Interviewer: The target is a 3-hydroxyacyl-[acyl-carrier-protein] dehydratase from Eubacteriales, and the binder is a 71-residue minibinder.

Target sequence: MLNKEQIMEILPHRPPMLLVDEILEMDEEHAVGTLHLTGDEFFFQGHFPGNPIMPAVFRLEALAQVGGVALLSIPEFKGKTAVYTGIDKAKFRAMAKPGDTLRLEVRFVKRRGPMAVAEGVAWVGDQKAAEAEIKCMVIMD

Starting design: SKARAEREGPNNLEGRLELAIFMARQAGMTPAVKAKAKAKMRKLLDEYIAEHPGVADQFRAIYNRQLKQVN

Predicted complex (target, then binder):
């Protein structure tokens, strides 16, 4: 289990772009994290007046950050940056709103050196607020 | 089920359109990238209407709002 301070030791992201509150479990094959939505997050501004809804792309970003903690915890990738190379099979069945807590589940399905592919699901209760296949690459310098 | 898909369809279409725009912005939103994004967005709209005609007007409203982000 990692708190936000420990996550920031692994990820380069900082508020307001740090979108993970804690890591509940993690190994080289999967990670589970959480994000509680207070309603004060920047991405609610204008999205939408009187009806705040977390934009779909930030639900995917939160999943990517959870996967990033696991990936960048691997010794050869420690201190590096991961970037998107593709997002496939995206589905957004439910909304995420102020007061919701996202459960962010990521499972790595393929890794080849600095390249990784993960399946991600963001849950609000028993509903999938996002799911996708996320492809990324660690920048090795 | 059909009823569940019709309830979830508007959220799903909106998210997939947002993603198409996001990826286009990452690619630099040149005229060629913009045209490709618009084509993908229209294809998504047509697919959703064909699959769930009962909420077609809601899909068109979502599409029209999102298209403004690309024009």
């Amino acid at each position: 289990m990692l708190n936000k301070e420990q996550i920031m030791e692994i990820l380069p992201h900082r508020p307001p772009m740090l979108l993970v509150d804690e890591i509940l479990e993690m190994d080289e094959e999967h990670a589970v994290g959480t994000l509680h939505l207070t309603g004060d997050e920047f991405f609610f501004q204008g999205h939408f007046p009187g009806n705040p809804i977390m934009p779909a792309v930030f639900r995917l970003e939160a999943l990517a950050q959870v996967g990033g903690v696991a990936l960048l915890s691997i010794p050869e990738f420690k201190g590096k940056t991961a970037v998107y190379t593709g997002i496939d099979k995206a589905k957004f069945r439910a909304m995420a709103k102020p007061g919701d807590t996202l459960r962010l589940e990521v499972r790595f399905v393929k890794r080849r050196g600095p390249m990784a592919v993960a399946e991600g699901v963001a849950w609000v209760g028993d509903q999938k607020a996002a799911e996708a296949e996320i492809k990324c690459m660690v920048i090795m310098d | 089920s059909k009823a569940r898909a019709e309830r979830e369809g508007p959220n799903n279409l909106e998210g997939r359109l947002e993603l198409a725009i996001f990826m286009a912005r990452q690619a630099g939103m040149t005229p060629a990238v913009k045209a490709k994004a618009k084509a993908k967005m229209r294809k998504l709209l047509d697919e959703y209407i064909a699959e769930h005609p009962g909420v077609a007007d809601q899909f068109r409203a979502i599409y029209n709002r999102q298209l403004k982000q690309v024009n």

How does it sit?

Designer: It leans on its first helix. The binder's Glu8, Asn11 and Asn12 lie along the target loop from Lys91 to Met95, where Asn12 and target Phe92 hydrogen-bond backbone to backbone. Farther along, the binder's Glu18 reaches target His47, while its Leu19 and Phe22 cover a nonpolar patch around target Val57. All structures and binding effects here are model predictions, and experiments might show something different.

Interviewer: Take the candidate p.Arg16Trp/p.Phe22Thr. In the binder, Arg16 rests against target Phe92, and Phe22 against target Val57.

Designer: It underperforms badly in silico, with no reliable placement on the target. Tryptophan may be too bulky, or threonine too small to cover the valine.

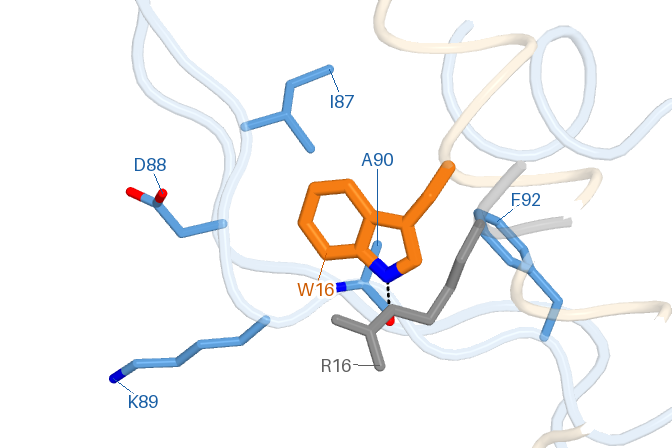
Position 16 in p.Arg16Trp near target Ala90 and Phe92, with the old side chain gray, the new one orange and target residues blue. Dashes in these pictures mark polar contacts in a single prediction; some don't hold up in repeat predictions, and the text doesn't count them.

Interviewer: What about p.Asn12Tyr/p.Arg16Leu? Both original residues touch target Phe92, and Asn12 also meets target Lys91.

Designer: The pair is predicted to be neutral, so the starting design remains the incumbent. The binder sits differently, though, with Tyr12 against target Gly113 and Leu16 against target Pro114. The tie therefore says little about how these side chains suit the original site.

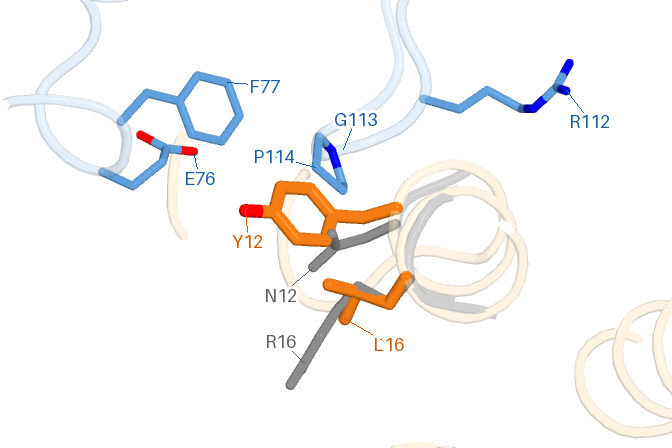
The p.Asn12Tyr/p.Arg16Leu substitutions near target Gly113 and Pro114, with the old binder laid onto the new pose.

Interviewer: In p.Asn11Asp/p.Glu14Tyr, Asn11 starts out against target Met95, and Glu14 just grazes target Phe48.

Designer: That candidate is inferior by the score, and its position is uncertain. A charge beside the methionine could be costly, as could the added ring.

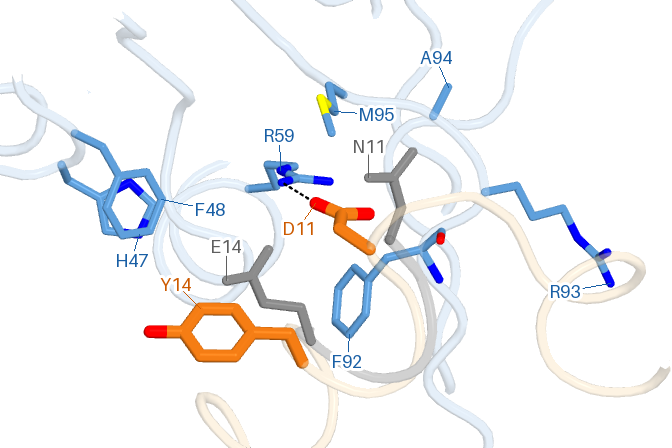
The p.Asn11Asp/p.Glu14Tyr substitutions with target Phe48 and Met95.

Interviewer: Consider p.Glu8Leu/p.Glu18Gln. Glu8 forms a salt bridge with target Arg93, and Glu18 hydrogen-bonds to target His47 and the Ala56 backbone.

Designer: The prediction is strongly deleterious, without a dependable pose. Leucine cannot form a salt bridge, and glutamine keeps glutamate's shape but not its charge. Either loss could matter.

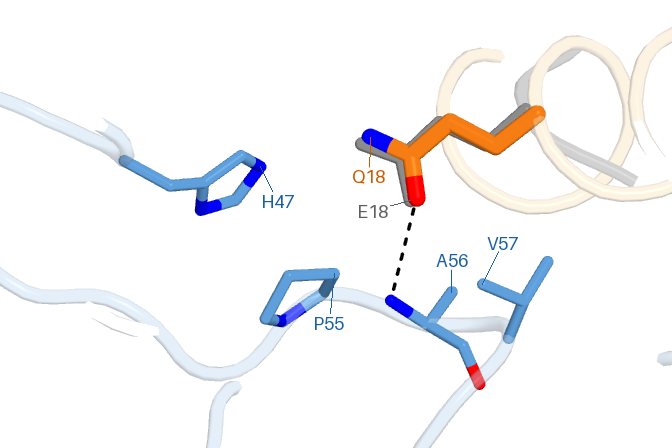
The p.Glu18Gln substitution beside target His47 and Ala56.

Interviewer: And p.Glu8Tyr/p.Arg16Lys/p.Glu18Tyr/p.Leu19Tyr? Besides those glutamates and Arg16, it changes Leu19, which nestles among target Val57, Leu60 and Ile87.

Designer: It is far inferior by the score, and finds no convincing fit. Both acidic contacts are forfeited, and the tyrosines may crowd the helix face.

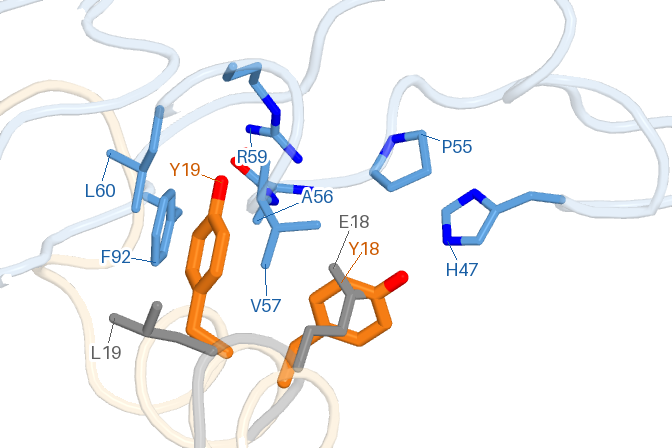
The p.Glu18Tyr/p.Leu19Tyr substitutions laid onto the earlier pose, near target His47, Val57 and Leu60.

Interviewer: Then comes p.Arg4Gln/p.Asn11Tyr/p.Asn12Asp/p.Glu14Met. Arg4 sits near the like-charged target Arg93, the asparagines line that loop, and Glu14 brushes target Phe48.

Designer: This underperforms in silico, and its placement is unreliable. Any relief from charge repulsion seems outweighed, though I cannot say by which substitution.

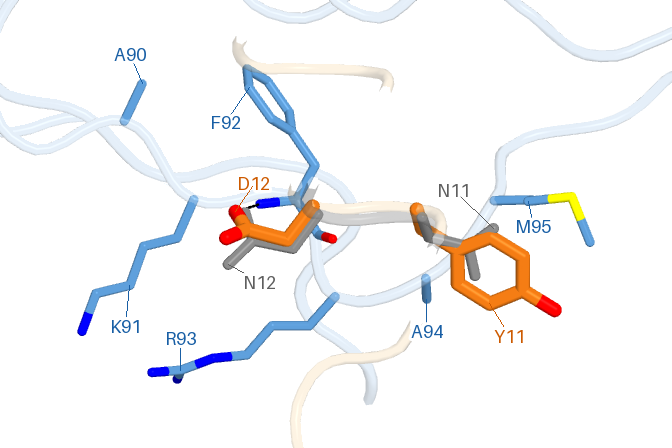
The p.Asn11Tyr/p.Asn12Asp substitutions along target Lys91 to Met95.

Interviewer: How does p.Asn12Ala/p.Arg16Tyr/p.Glu18Leu/p.Phe22Glu fare? The old residues contact target Phe92, His47 and Val57.

Designer: It is predicted to be highly deleterious, with no settled pose. It puts a nonpolar group where hydrogen bonds form and a charge beside the valine, which plausibly mismatches both surfaces.

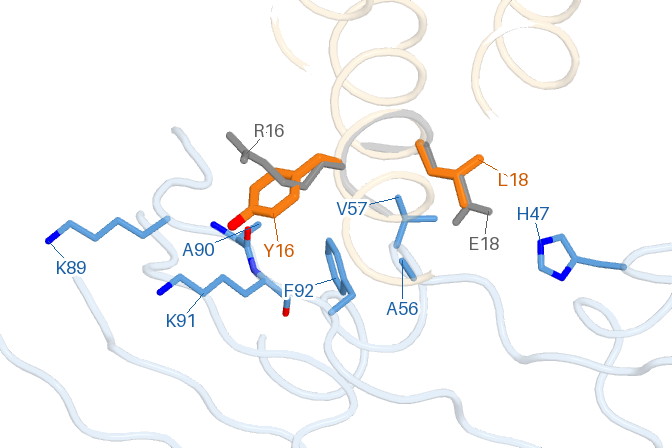
The p.Arg16Tyr/p.Glu18Leu substitutions laid onto the earlier pose, near target His47, Ala56 and Phe92.

Interviewer: With p.Glu14Ile/p.Glu18Phe, the glutamates near target Phe48 and His47 both become hydrophobic.

Designer: The result is much inferior by the score, and the binder cannot be placed with confidence. I suspect position 18, since phenylalanine cannot reproduce its hydrogen bonds, but the isoleucine may contribute.

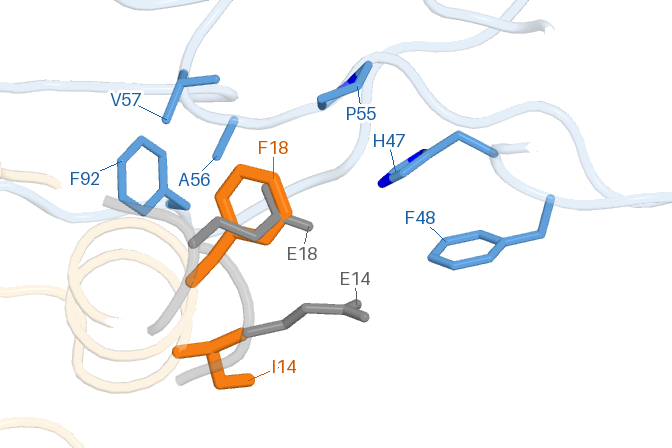
The p.Glu14Ile/p.Glu18Phe substitutions laid onto the earlier pose, near target His47 and Phe48.

Interviewer: What of p.Glu8Arg/p.Asn12Ser/p.Leu19Arg/p.Phe22Tyr? Those positions face target Arg93, Phe92 and the Val57 patch.

Designer: It underperforms heavily in silico, leaving the pose unresolved. In the original arrangement, one new arginine would face a like charge and the other a greasy surface, both probably unfavorable.

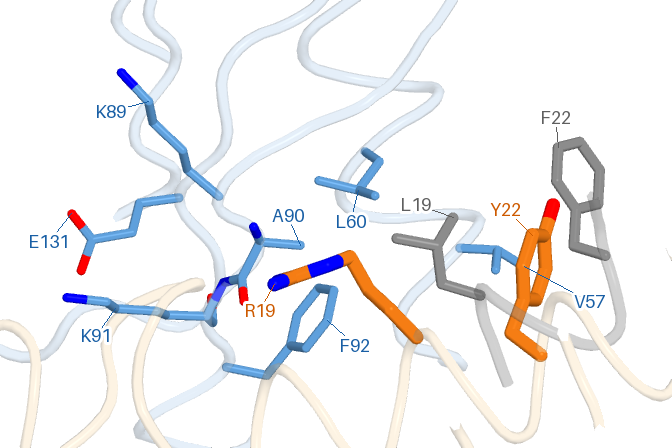
The p.Leu19Arg/p.Phe22Tyr substitutions laid onto the earlier pose, near target Val57 and Leu60.

Interviewer: In p.Arg4Ala/p.Asn12Met/p.Glu18Asp/p.Leu19Val, the original residues lie by target Arg93, Phe92, His47 and Val57, respectively.

Designer: A strongly deleterious effect is predicted, with no trustworthy pose. Aspartate and valine keep the chemistry of the residues they replace but are shorter, so reach may matter. The accompanying substitutions leave that unproven.

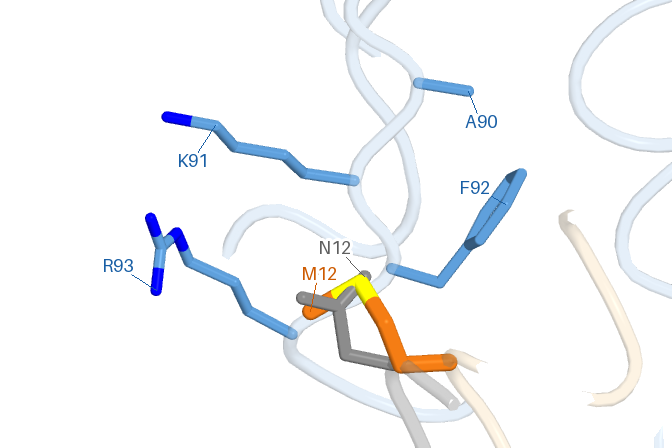
The p.Asn12Met substitution beside target Lys91 and Phe92.

Interviewer: Take p.Glu8Ile/p.Asn12Asp/p.Glu14Phe/p.Leu19Met, at positions touching target Arg93, Phe92, Phe48 and the Val57 patch.

Designer: By the score it is far inferior, and where it sits is unclear. Losing the salt bridge may hurt, and flexible methionine may fill the patch less well than leucine.

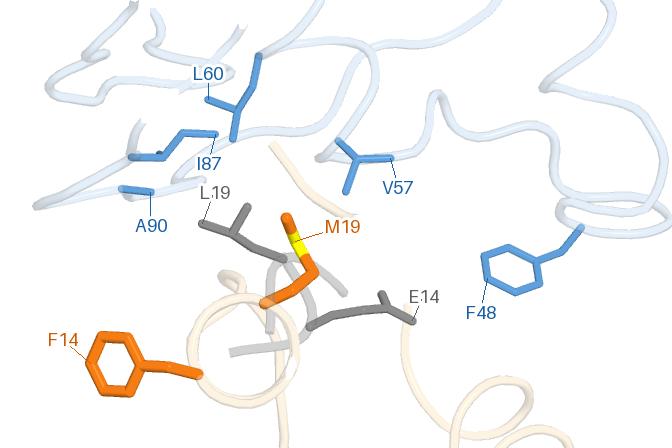
The p.Glu14Phe/p.Leu19Met substitutions with target Phe48, Val57 and Leu60.

Interviewer: And p.Asn11Tyr/p.Asn12Asp/p.Glu14Ile/p.Gln58Glu? The asparagines meet the target's Phe92 loop, Glu14 skims target Phe48, and Gln58, on the third helix, has no lasting contact.

Designer: It underperforms by a wide margin in silico, without a credible pose. Tyrosine may fit poorly against the loop, but no contacts are available to show that.

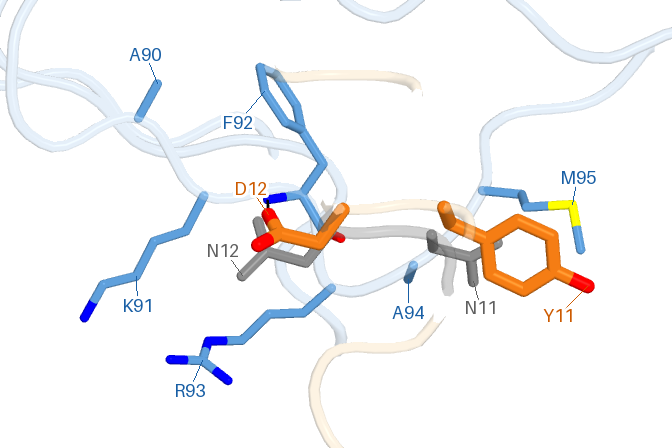
The p.Asn11Tyr/p.Asn12Asp substitutions near target Phe92, Arg93 and Met95.

Interviewer: What about p.Arg16Gln, changing the arginine that leans on target Phe92?

Designer: It is predicted to be beneficial and becomes the incumbent. Gln16 hydrogen-bonds to the backbone of target Ala90. The binder's Asn11 also gains hydrogen bonds to the target backbone from Phe92 to Ala94, while its Asn12 loses touch with target Lys91. As the only substitution, glutamine earns the credit. A neutral amide of this length probably suits the exposed backbone, and it removes a positive charge near a positively charged loop.

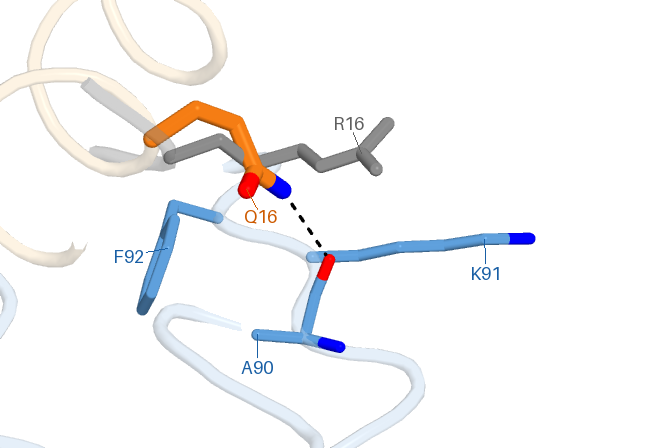
The p.Arg16Gln substitution with target Ala90, Lys91 and Phe92.

Interviewer: On that background comes p.Ser1Gly/p.Asn12Asp/p.Met23Arg/p.Gln26Met. Asn12 bonds to the backbone of target Phe92, Met23 lightly touches target Ile87, and the other two have no stable contact.

Designer: This outperforms the incumbent in silico and replaces it. Asp12 keeps the backbone bonds and adds a salt bridge to target Lys91, while Arg23 hydrogen-bonds to the backbone of target Ile87. Gly1 and Met26 stay uninvolved. The binder's Asn11 trades some hydrogen bonds for contact with target Ala94, and its Leu19 leaves target Leu60.

The new polar links are the likely gain, though neither is isolated. Asp12 also appears in earlier losing candidates, so its value may depend on its companions.

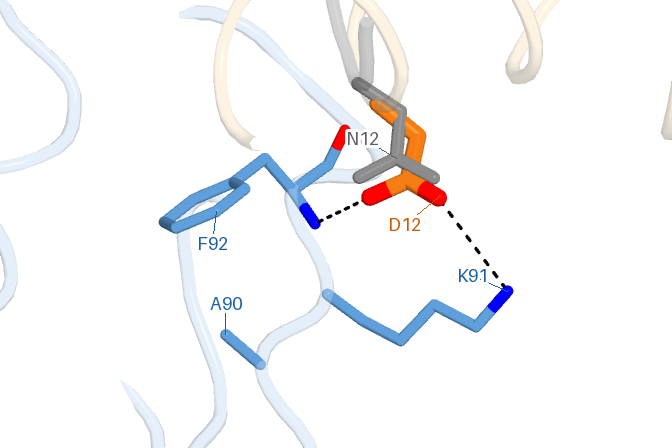
The p.Asn12Asp substitution with target Lys91 and Phe92.

Interviewer: Next is p.Pro10Leu/p.Glu14Met. Pro10 makes no steady contact, and Glu14 now rests against target Phe48.

Designer: It is far superior by the score, and both substitutions carry forward. Leu10 still has no regular target partner, and Met14 only brushes target Phe48, Ile53 and Met95, so the contacts hardly explain a gain this large. Replacing proline may steady the helix, and methionine may suit those nonpolar neighbors better than a charge. Met14 does not rescue the earlier candidate containing it, however.

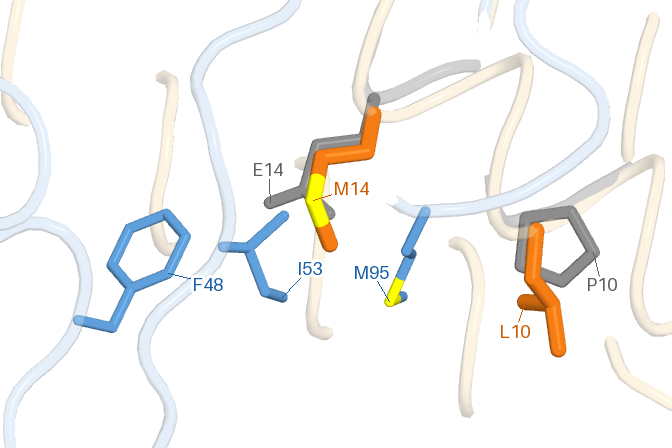
The p.Pro10Leu/p.Glu14Met substitutions with target Phe48, Ile53 and Met95.

Interviewer: Consider p.Asn11Tyr/p.Asp12Asn/p.Gln16Asn/p.Glu18Gln. The current residues bond to the target's Arg93 backbone, Lys91, Ala90 backbone and His47, respectively.

Designer: It is predicted to be strongly deleterious. Tyr11 still lies along the loop but loses its hydrogen bond, and Asn12 lacks the salt bridge. Asn16 and Gln18 keep their hydrogen bonds, though Gln18 fits less closely against target Ala56. The binder's Leu19 regains target Leu60, while its Arg65 leaves target Phe48. The lost polar links and negative charges are plausible causes.

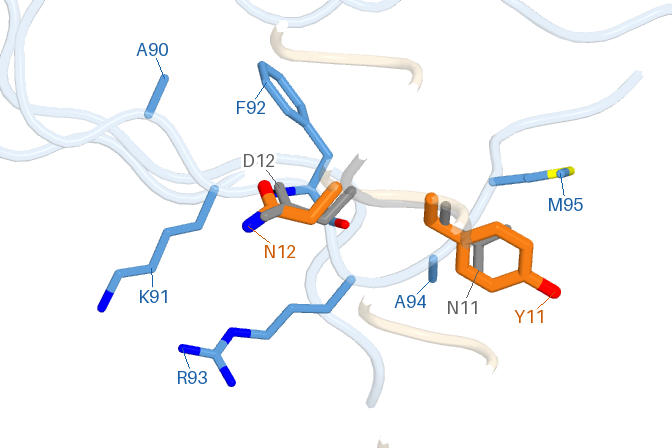
The p.Asn11Tyr/p.Asp12Asn substitutions along target Lys91 to Met95.

Interviewer: And p.Tyr48His/p.His52Phe? The binder's Tyr48, on its second helix, grazes target Lys91, and its His52, in a loop, has no steady partner.

Designer: The predicted effect is neutral, so the incumbent stays. Neither new residue holds a target contact, although the binder's Leu19 again meets target Leu60. These positions seem peripheral.

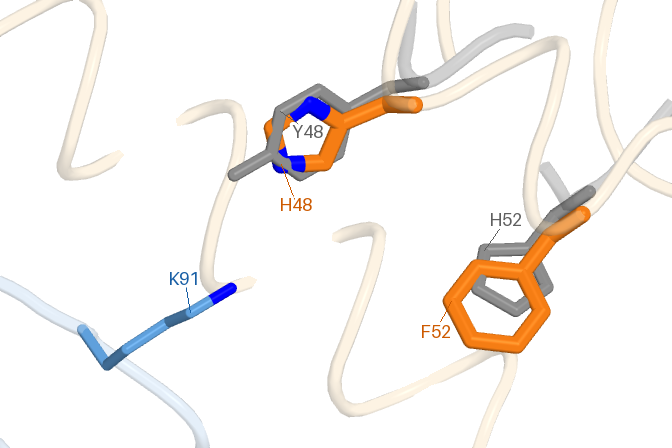
The p.Tyr48His/p.His52Phe substitutions with target Lys91.

Interviewer: Which design is best overall?

Designer: The one carrying p.Ser1Gly/p.Pro10Leu/p.Asn12Asp/p.Glu14Met/p.Arg16Gln/p.Met23Arg/p.Gln26Met. It far outperforms the start in silico, with a confidently predicted interface.

Final design: GKARAEREGLNDLMGQLELAIFRARMAGMTPAVKAKAKAKMRKLLDEYIAEHPGVADQFRAIYNRQLKQVN

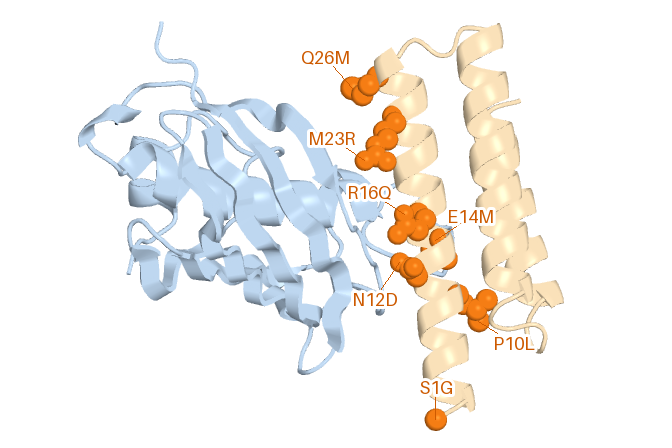
The whole final complex, with the target pale blue, the binder pale orange and side chains that differ from the start as orange spheres.

Interviewer: So what does this target want from a binder?

Designer: The predictions favor a helix that pairs with the target's exposed backbone and complements its positive charges. On the binder, that means amides at Asn11 and Gln16 for the backbone of target Arg93 and Ala90, and Arg23 for that of target Ile87. It means acids at Glu8 and Asp12 for target Arg93 and Lys91, and at Glu18 for target His47 and the Ala56 backbone.

Nonpolar contact comes from the binder's Phe22 on target Val57, while its Arg65 rests on target Phe48. Leu10 and Met14 are favored together. Leu19 seems worth keeping too, although it is not a prominent final contact.

The predictions disfavor removing those acids, putting tyrosine at binder position 11, or placing charges against the target's Val57 patch. Every candidate altering Glu18 or Leu19 fares far worse, but always with other substitutions present. Only Gln16 shows its predicted benefit alone.